The target is a HEAT repeat protein from Actinomycetota, possibly a single domain of it.

Target sequence: MPDDIENLVRRLVGGDSTVAPELLDLAKTDNSPILLVAAALVAGAPGDLLTRATASAATTRDRQLVAIATAHLDGDEDRLDGFVRDHLAEHPDNVLVAWIAAQHIDPQR

Starting antibody Fv, with each chain numbered sequentially: VH: EVQLVESGGGLVQPGGSLRLSCAASGFTLRFYYVHWVRQAPGKGLEWVASILRYYGIISYADSVKGRFTISADTSKNTAYLQMNSLRAEDTAVYYCAREALLLFVPYDDDDESIYWGQGTLVTVSS VL: DIQMTQSPSSLSASVGDRVTITCRASQSVDIFVAWYQQKPGKAPKLLIYSTDNLDSGVPSRFSGSRSGTDFTLTISSLQPEDFATYYCQQFRKGSTFGQGTKVEIK

Here is the predicted structure of the unmutated complex.
């Protein structure tokens, strides 16, 4: 269910790291771009998760999310800044992008 | 401690201009959304404008587009609202507020999701 | 801008009453609605964000819910300190407040 995935993602970004095993387990079979990006962020590596997310992203919002996550995990800070700026201007409600941005601009958090 | 102090309100004639300031302390302003929200006497709240300075993201309510400009000076840790072509309906108390980047997700018990200043009164009258 | 139609504009209630305030969004705002309390001469205070999450330190008698584009703030047992004006806010795209609900003592 999309609500289950979105709830797990909200708990993760709110500081509940205990959801990480469930996100990773769901990502084995579910191709939701939001889930796959969350799992890649939890794993700290893109693996095949971002490749699958790229293939399943059908909306501009989801394609931008995948590009942002990729730039973040690649350590490409200049590209990340541009992507985050463009995305948050139109999608300030994207919790994963906001989470990446918060970590990027205040890494000592 | 997080604090926001608005200043620059006053009496101004219709068609005039005024600049409001929101001096921030206890946090680095450029990393947070800063909002201007106004409230006409005896009326409800109206969002006016927002800025996230680090990314250069700015937005305005339709009622003020083209007349108001939100900005921030990182060296002074201060946000501004430049108000031009003022009208009687712009009369209000203007609040600035800081919102954490993640307002729409849960935070721990030790932080507030939003902080407000005390407000500054702008009166537009002949 | 997205419109938020809040009702009622005012109500009278007694301590202990259950109070319900509603907001209807003019289009989908997903879960991105907040509720504020404001007392005279004070800045607004956030009660609930993202439909149903209580802000830190907010009493559990406050709750929020959603049905489609209709959002509800409920106070399960009104206390003397709850007499105030309440606002909903959408924050999915820009921001829009409802016009407010004044809760008065009967």
């Amino acid at each position: 269910m999309p609500d289950d995935i979105e709830n797990l993602v909200r708990r993760l970004v709110g500081g509940d790291s205990t959801v990480a095993p469930e996100l990773l387990d769901l990502a084995k079979t579910d191709n939701s771009p939001i889930l796959l990006v969350a799992a890649a962020l939890v794993a700290g590596a893109p693996g095949d998760l971002l490749t699958r997310a790229t293939a399943s992203a059908a909306t501009t919002r989801d394609r931008q999310l995948v590009a942002i996550a990729t730039a973040h995990l690649d350590g490409d800070e200049d590209r990340l800044d541009g992507f985050v700026r463009d995305h948050l201007a139109e999608h300030p409600d994207n919790v994963l992008v906001a989470w990446i941005a918060a970590q990027h601009i205040d890494p000592q958090r | 401690e997080v604090q926001l102090v608005e200043s620059g309100g006053g009496l101004v004639q219709p068609g005039g201009s005024l600049r409001l300031s929101c001096a921030a302390s206890g946090f680095t302003l450029r990393f947070y959304y800063v909002h201007w929200v106004r409230q006409a006497p005896g009326k409800g709240l109206e969002w006016v404008a927002s800025i996230l300075r680090y990314y250069g993201i700015i937005s305005y309510a339709d009622s003020v587009k083209g007349r108001f400009t939100i900005s921030a000076d990182t060296s002074k840790n201060t946000a501004y609202l430049q108000m031009n072509s003022l009208r009687a309906e712009d009369t209000a108390v203007y609040y600035c507020a800081r919102e954490a980047l993640l307002l729409f997700v849960p935070y721990d018990d030790d932080d507030e999701s939003i902080y407000w200043g005390q407000g500054t009164l702008v009166t537009v009258s002949s | 801008d997205i419109q938020m139609t809040q009702s009622p504009s005012s109500l009278s209630a007694s301590v202990g009453d259950r109070v319900t305030i509603t907001c209807r969004a003019s289009q989908s705002v997903d879960i991105f609605v907040a509720w504020y309390q404001q007392k005279p001469g004070k800045a607004p205070k956030l009660l609930i964000y993202s439909t149903d999450n209580l802000d830190s330190g907010v009493p559990s008698r406050f709750s929020g819910s959603r049905s489609g584009t209709d959002f509800t703030l409920t106070i399960s047992s009104l206390q003397p300190e709850d007499f105030a004006t309440y606002y909903c806010q959408q924050f999915r795209k820009g921001s829009t407040f409802g016009q407010g609900t004044k809760v008065e003592i009967k």

Every structure and outcome here is a model's prediction, and none comes from an experiment.

Problem 1. Heavy Y55, in CDR-H2, rests against target D81, V84, R85, A101 and I105. Heavy F104 has no steady contact, light F32 meets target D93, and light S50 grazes target R10. What follows from heavy Y55I/F104K with light F32K/S50Y?

Solution. Predicted binding is sharply reduced, and the model cannot place the antibody with confidence. Losing the well-packed ring at heavy 55 may matter, but the substitutions cannot be judged separately.

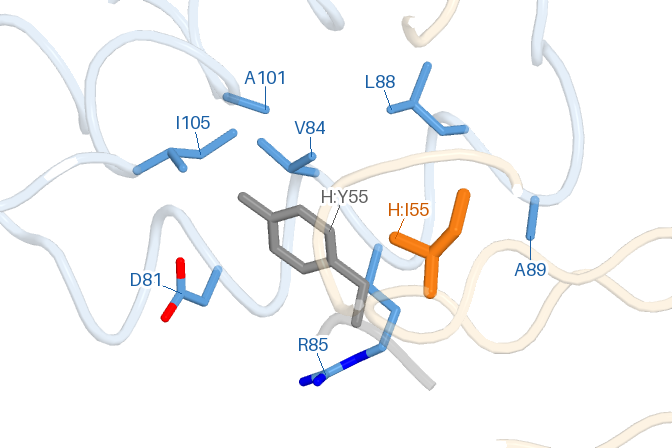
Heavy Y55I near target V84, A101 and I105, with the old side chain gray, the new one orange and target residues blue. The close-ups each come from a single predicted structure, whose polar contacts are dashed; the discussion ignores those that don't recur across predictions.

Problem 2. Heavy I57 lies on target L88 and A89, near the patch that heavy Y55 covers. How does heavy Y55F/I57V, which trims both side chains, fare?

Solution. Predicted binding is improved, and this becomes the current lead. F55 keeps target D81, V84, A101 and I105, while V57 meets R85 and L88. The smaller pair may fit this largely nonpolar surface more comfortably.

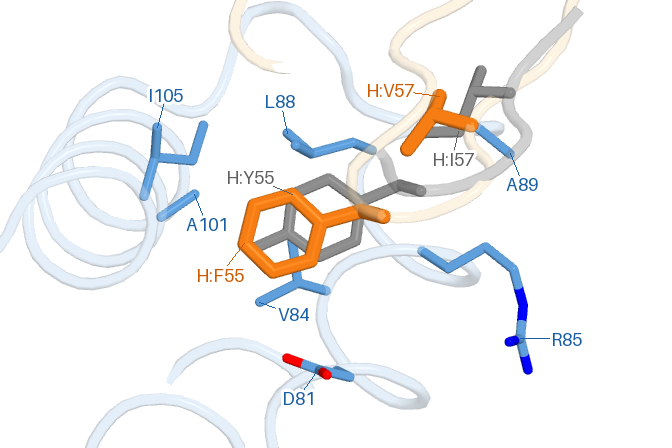
Heavy Y55F/I57V beside target V84, R85, L88 and I105.

Problem 3. Heavy F55 sits against target D81, V84, A101 and I105. What happens when heavy F55Y alone restores the hydroxyl?

Solution. The variant is far less likely to bind, by the model, and has no reliable pose. Phenylalanine is preferred in this background. The contacts do not explain why, and since the starting design carries tyrosine here, the effect probably depends on its surroundings.

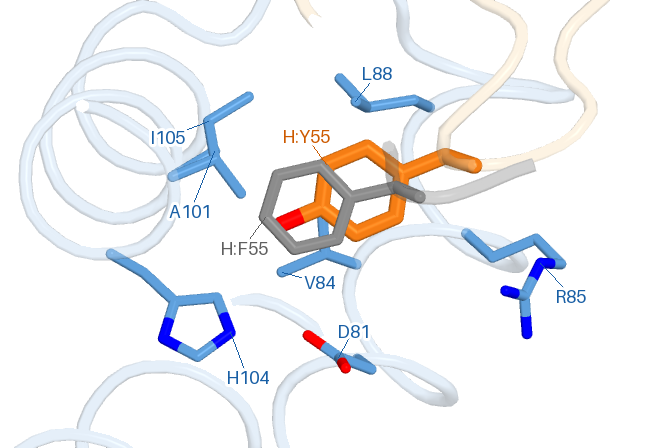
Heavy F55Y with target D81, V84, A101 and I105.

Problem 4. Heavy F31, in CDR-H1, leans on target I105. What does the smaller, polar side chain of heavy F31N do?

Solution. The substitution is computed to be favorable and joins the current lead. N31 still touches target I105, so a large ring appears unnecessary here, though the contacts offer no clear reason for the gain.

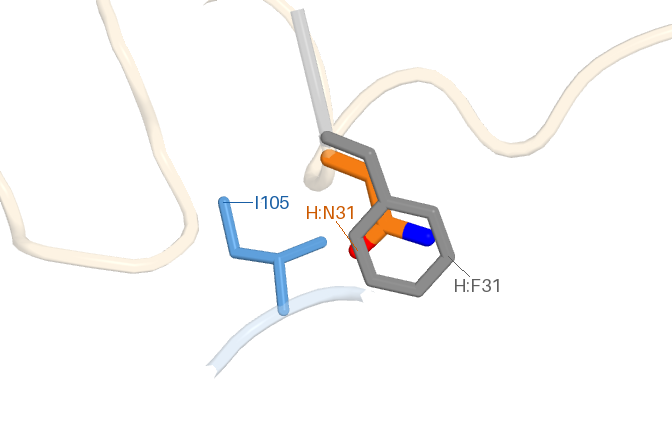
Heavy F31N next to target I105.

Problem 5. Heavy N31 touches target I105, heavy F55 covers the patch around target V84, and heavy G56 skims target R85. Light D30 forms a salt bridge with target R10 but lies near the like-charged E6. What comes of heavy N31Q/F55W/G56R with light D30S?

Solution. Predicted binding is greatly reduced, and the antibody shifts. Q31 keeps target I105, while W55 trades R85 and I105 for H104. R56 pairs with target D81 but sits near the positive R85, and S30 loses the bridge to R10. Added bulk and repulsion may outweigh the new contacts, which include a bridge from light R66 to target D3.

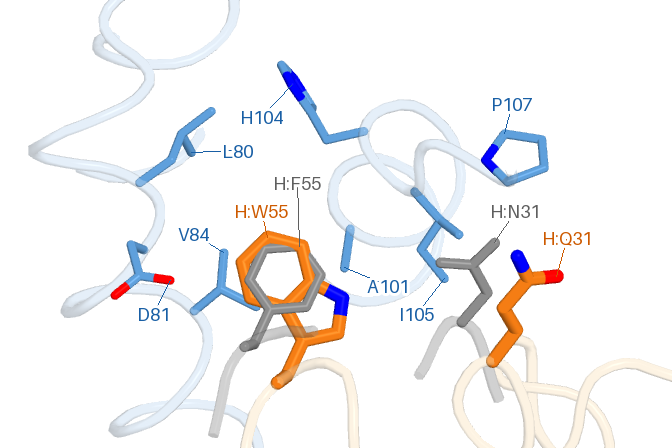
Heavy F55W/N31Q near target D81, V84, H104 and I105.

Problem 6. Heavy F55 lies over target V84, A101 and I105, and heavy V105, in CDR-H3, brushes target V13 and G14. How does heavy F55K/V105E compare?

Solution. It is computed to be strongly unfavorable, with no dependable pose. Both substitutions bring charge to mostly nonpolar surfaces, where shedding water is costly, so either could be responsible.

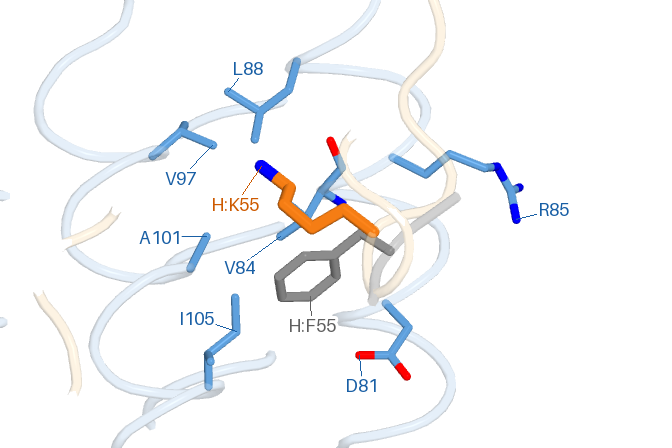
Heavy F55K, overlaid on the earlier design's pose, near target D81, V84 and A101.

Problem 7. In CDR-H3, heavy L102 nestles against target V13, A98, W99 and A102, and heavy F104 against target V13 and V95. What is the effect of heavy L102F/F104Y?

Solution. Predicted binding is essentially unchanged, so the current lead stays. F102 meets target L88, A98 and A101, while Y104 only skims P92, D93 and V95. The loop seems to exchange one nonpolar fit for another of similar worth.

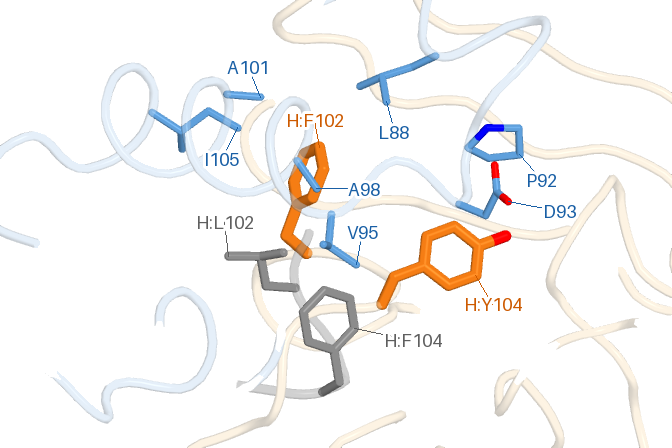
Heavy L102F/F104Y among target L88, V95, A98 and A101.

Problem 8. Light F91, in CDR-L3, makes no lasting contact with the target. Where does light F91Y leave the design?

Solution. By the model, it is less likely to bind. Y91 makes no lasting contact either, so the interface does not explain the loss. The hydroxyl might disturb the packing that supports the antibody's loops.

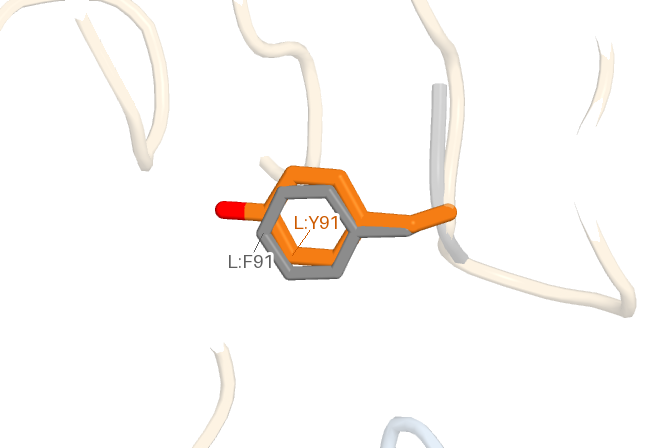
Light F91Y, with no target residue near enough to draw.

Problem 9. Heavy Y33 grazes target L88, heavy Y54 rests on target I105, heavy F55 covers the V84 patch, and light I31 lies against target R10. What results from heavy Y33W/Y54V/F55A with light I31R?

Solution. Predicted binding is heavily reduced, and no pose is convincing. CDR-H2 loses neighboring rings, and light R31 would bring positive charge toward target R10. Both are plausible causes, though neither is isolated.

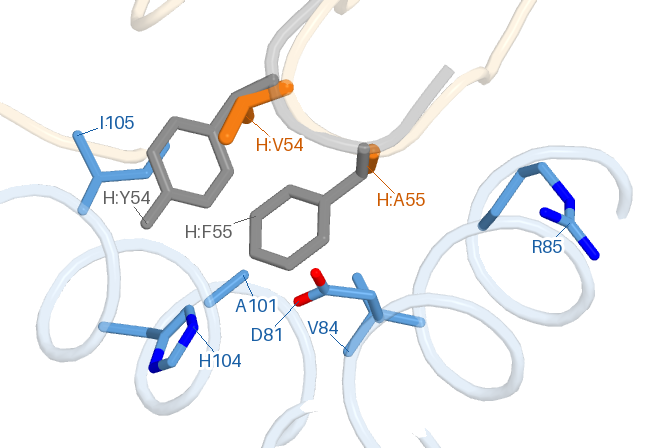
Heavy F55A/Y54V, superposed on the earlier design's pose, near target V84, A101 and I105.

Problem 10. Heavy V34, E99 and P106 have no steady target contacts, while heavy F55 touches target D81, V84, R85, A101 and I105. What does heavy V34I/F55Y/E99T/P106L produce?

Solution. Predicted binding is improved, and all four substitutions enter the current lead. Y55 keeps the packing and adds a hydrogen bond to the backbone of target A101. L106 reaches target G14, and heavy D109 and E112 gain salt bridges with target R109, while I34 and T99 stay out of contact. Replacing the rigid proline may let CDR-H3 settle differently, but no one substitution can take the credit. The contrast with step 3 suggests that tyrosine's value depends on context.

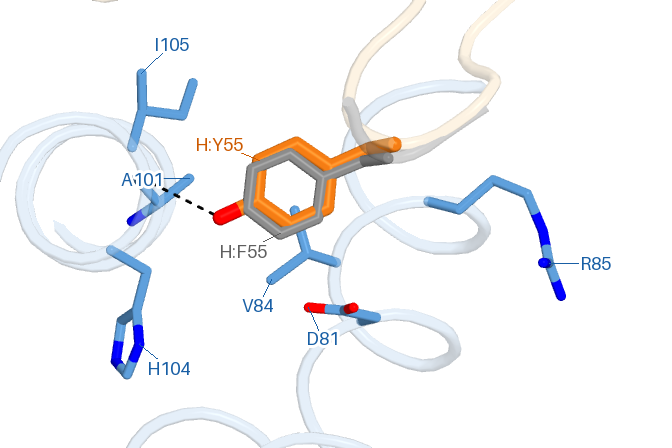
Heavy F55Y beside target V84, A101 and I105.

Problem 11. Heavy Y54 rests on target I105 and hydrogen bonds to the H104 backbone. Heavy E112, light D30 and light R92 form salt bridges with target R109, R10 and D93, respectively. How does heavy Y54R/E112M with light D30E/R92I perform?

Solution. The set is computed to be unfavorable. R54 pairs with target D81, and heavy T28 and N31 gain hydrogen bonds to the target's backbone. However, the pose moves, the original bridges at all three edited sites disappear, and heavy Y55 loses its bond to target A101. The gains apparently do not repay these losses.

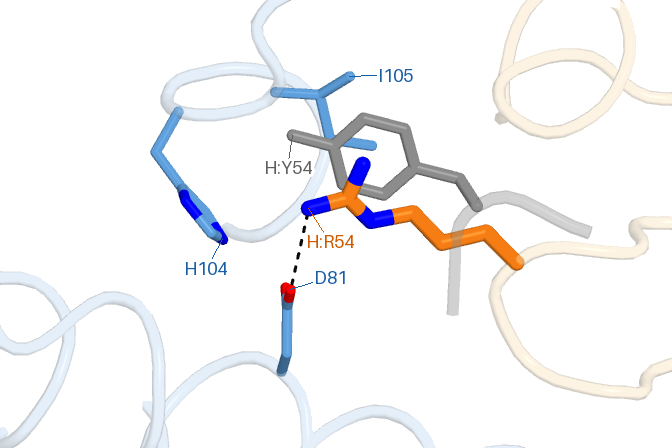
Heavy Y54R with target D81, H104 and I105.

Problem 12. Heavy Y55 bonds to the backbone of target A101, and heavy L101 lies on target A98, A101 and A102. Light D30 and R92 pair with target R10 and D93. What about heavy Y55F/L101F with light D30E/R92I?

Solution. This variant is much less likely to bind, by the model, which finds no trustworthy pose. It shares its light substitutions with step 11, casting suspicion on them without isolating them. A ring at heavy 101 might also crowd the alanine surface.

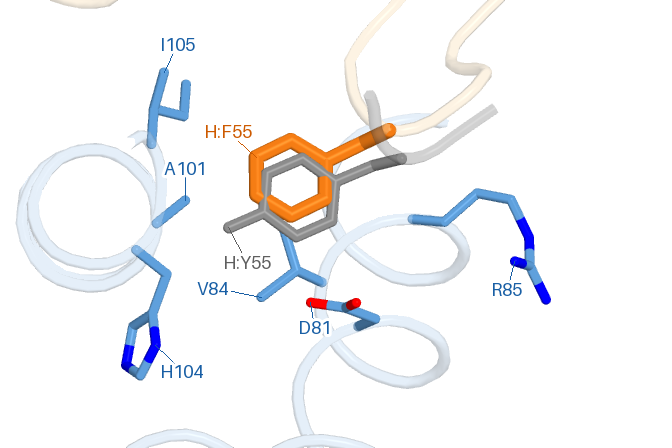
Heavy Y55F near target V84, A101 and I105.

Problem 13. Heavy V105 sits against target V13. What does the longer side chain of heavy V105L bring?

Solution. Predicted binding stays about level, and the current lead is kept. L105 leaves target V13 and lightly touches P92 and V95, suggesting some freedom in where this nonpolar residue rests.

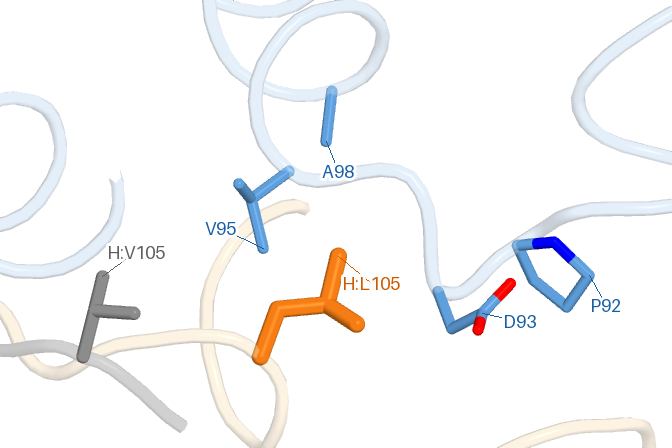
Heavy V105L near target P92 and V95, with the old binder overlaid on the new pose.

Problem 14. Heavy Y55 spans target V84, A101 and I105, with D81 and R85 alongside. How does heavy Y55R fare there?

Solution. On its own, this substitution greatly reduces predicted binding and leaves the pose uncertain. Although target D81 offers an opposite charge, R85 could repel arginine, and a flexible, charged chain probably covers this patch less well than a ring.

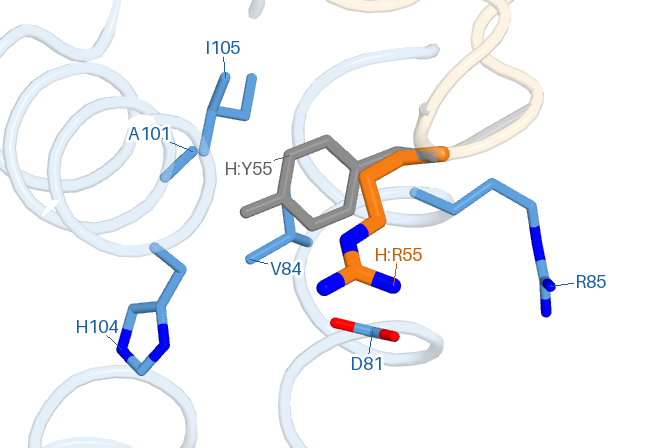
Heavy Y55R, placed on the earlier design's pose, near target D81, V84 and R85.

Problem 15. Heavy Y55 both covers that patch and hydrogen bonds to target A101. What happens with heavy Y55F alone?

Solution. Predicted binding is about unchanged, and the current lead keeps tyrosine. F55 retains target D81, V84, A101 and I105. The hydrogen bond goes, as does the bridge from heavy D109 to target R109, so the ring appears to matter more than the hydroxyl. This also suggests that Y55F alone does not account for step 12.

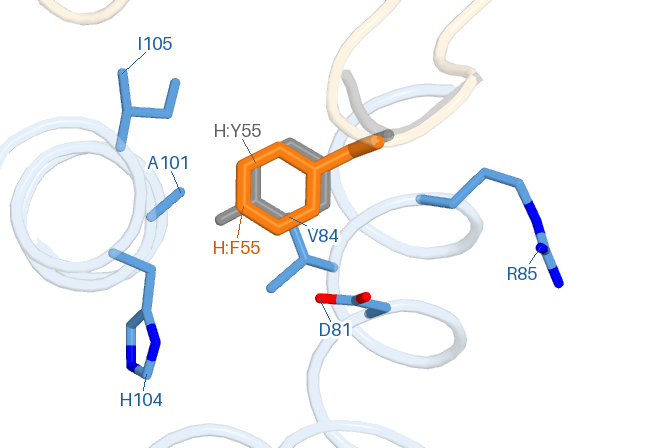
Heavy Y55F against target D81, V84, A101 and I105.

Problem 16. Heavy V105 touches target V13, and heavy D109 pairs with target R109. What follows from heavy V105L/D109S?

Solution. The pair is computed to be roughly neutral and is not carried forward. L105 lies on target V95, and S109 has no steady contact. The lost bridge may be dispensable because other acidic CDR-H3 residues also serve target R109.

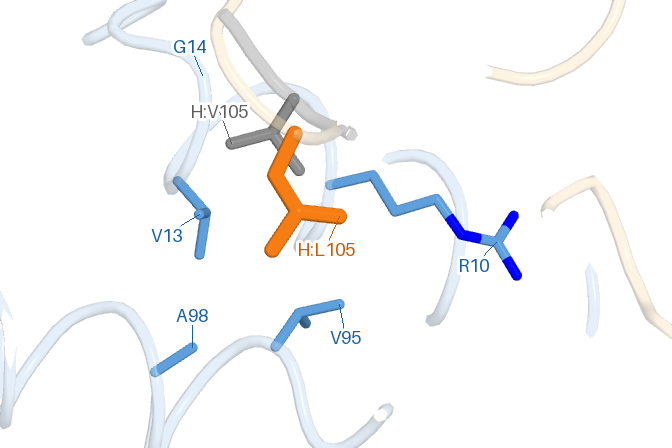
Heavy V105L amid target V13, G14 and V95.

The best design overall comes from step 10. It carries heavy F31N/V34I/I57V/E99T/P106L, with the light chain unaltered. Its predicted binding is much improved over the start, and its interface is modelled with confidence.

Final sequence: VH: EVQLVESGGGLVQPGGSLRLSCAASGFTLRNYYIHWVRQAPGKGLEWVASILRYYGVISYADSVKGRFTISADTSKNTAYLQMNSLRAEDTAVYYCARTALLLFVLYDDDDESIYWGQGTLVTVSS VL: DIQMTQSPSSLSASVGDRVTITCRASQSVDIFVAWYQQKPGKAPKLLIYSTDNLDSGVPSRFSGSRSGTDFTLTISSLQPEDFATYYCQQFRKGSTFGQGTKVEIK

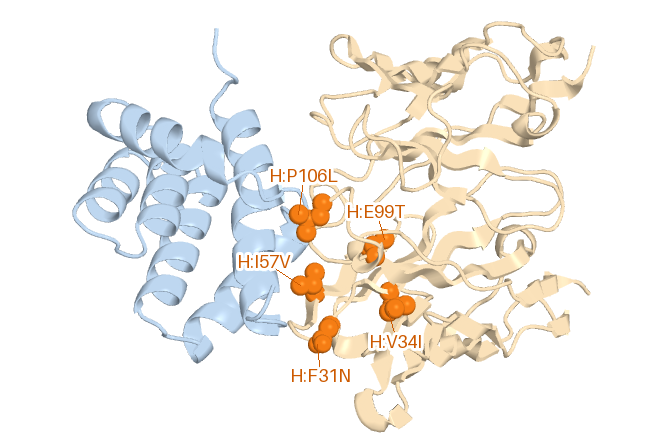
The final complex, with the target pale blue, the binder pale orange and side chains that differ from the start as orange spheres.

For this target, the predictions favor a tyrosine or phenylalanine at heavy 55, covering target V84, A101 and I105, with the choice depending on the rest of the design. Around it, heavy Y54 and the small, polar N31 meet target I105, and V57 meets R85 and L88. CDR-H3 supplies nonpolar side chains at heavy 101, 102 and 104 to 106 for target V13, G14, V95, A98, W99 and A102, and tolerates some exchange among such residues.

The favored design also matches the surrounding charges: light D30 with target R10, light R92 with target D93, light K93 with target E90, and heavy D109, D111 and E112 with target R109, where D109 appears expendable. The predictions argue against arginine at heavy 55, tyrosine at light 91, and giving up several salt bridges together. Small, aliphatic, lysine or tryptophan replacements at heavy 55 also merit caution, although each fares poorly only in combinations that leave its own share unknown.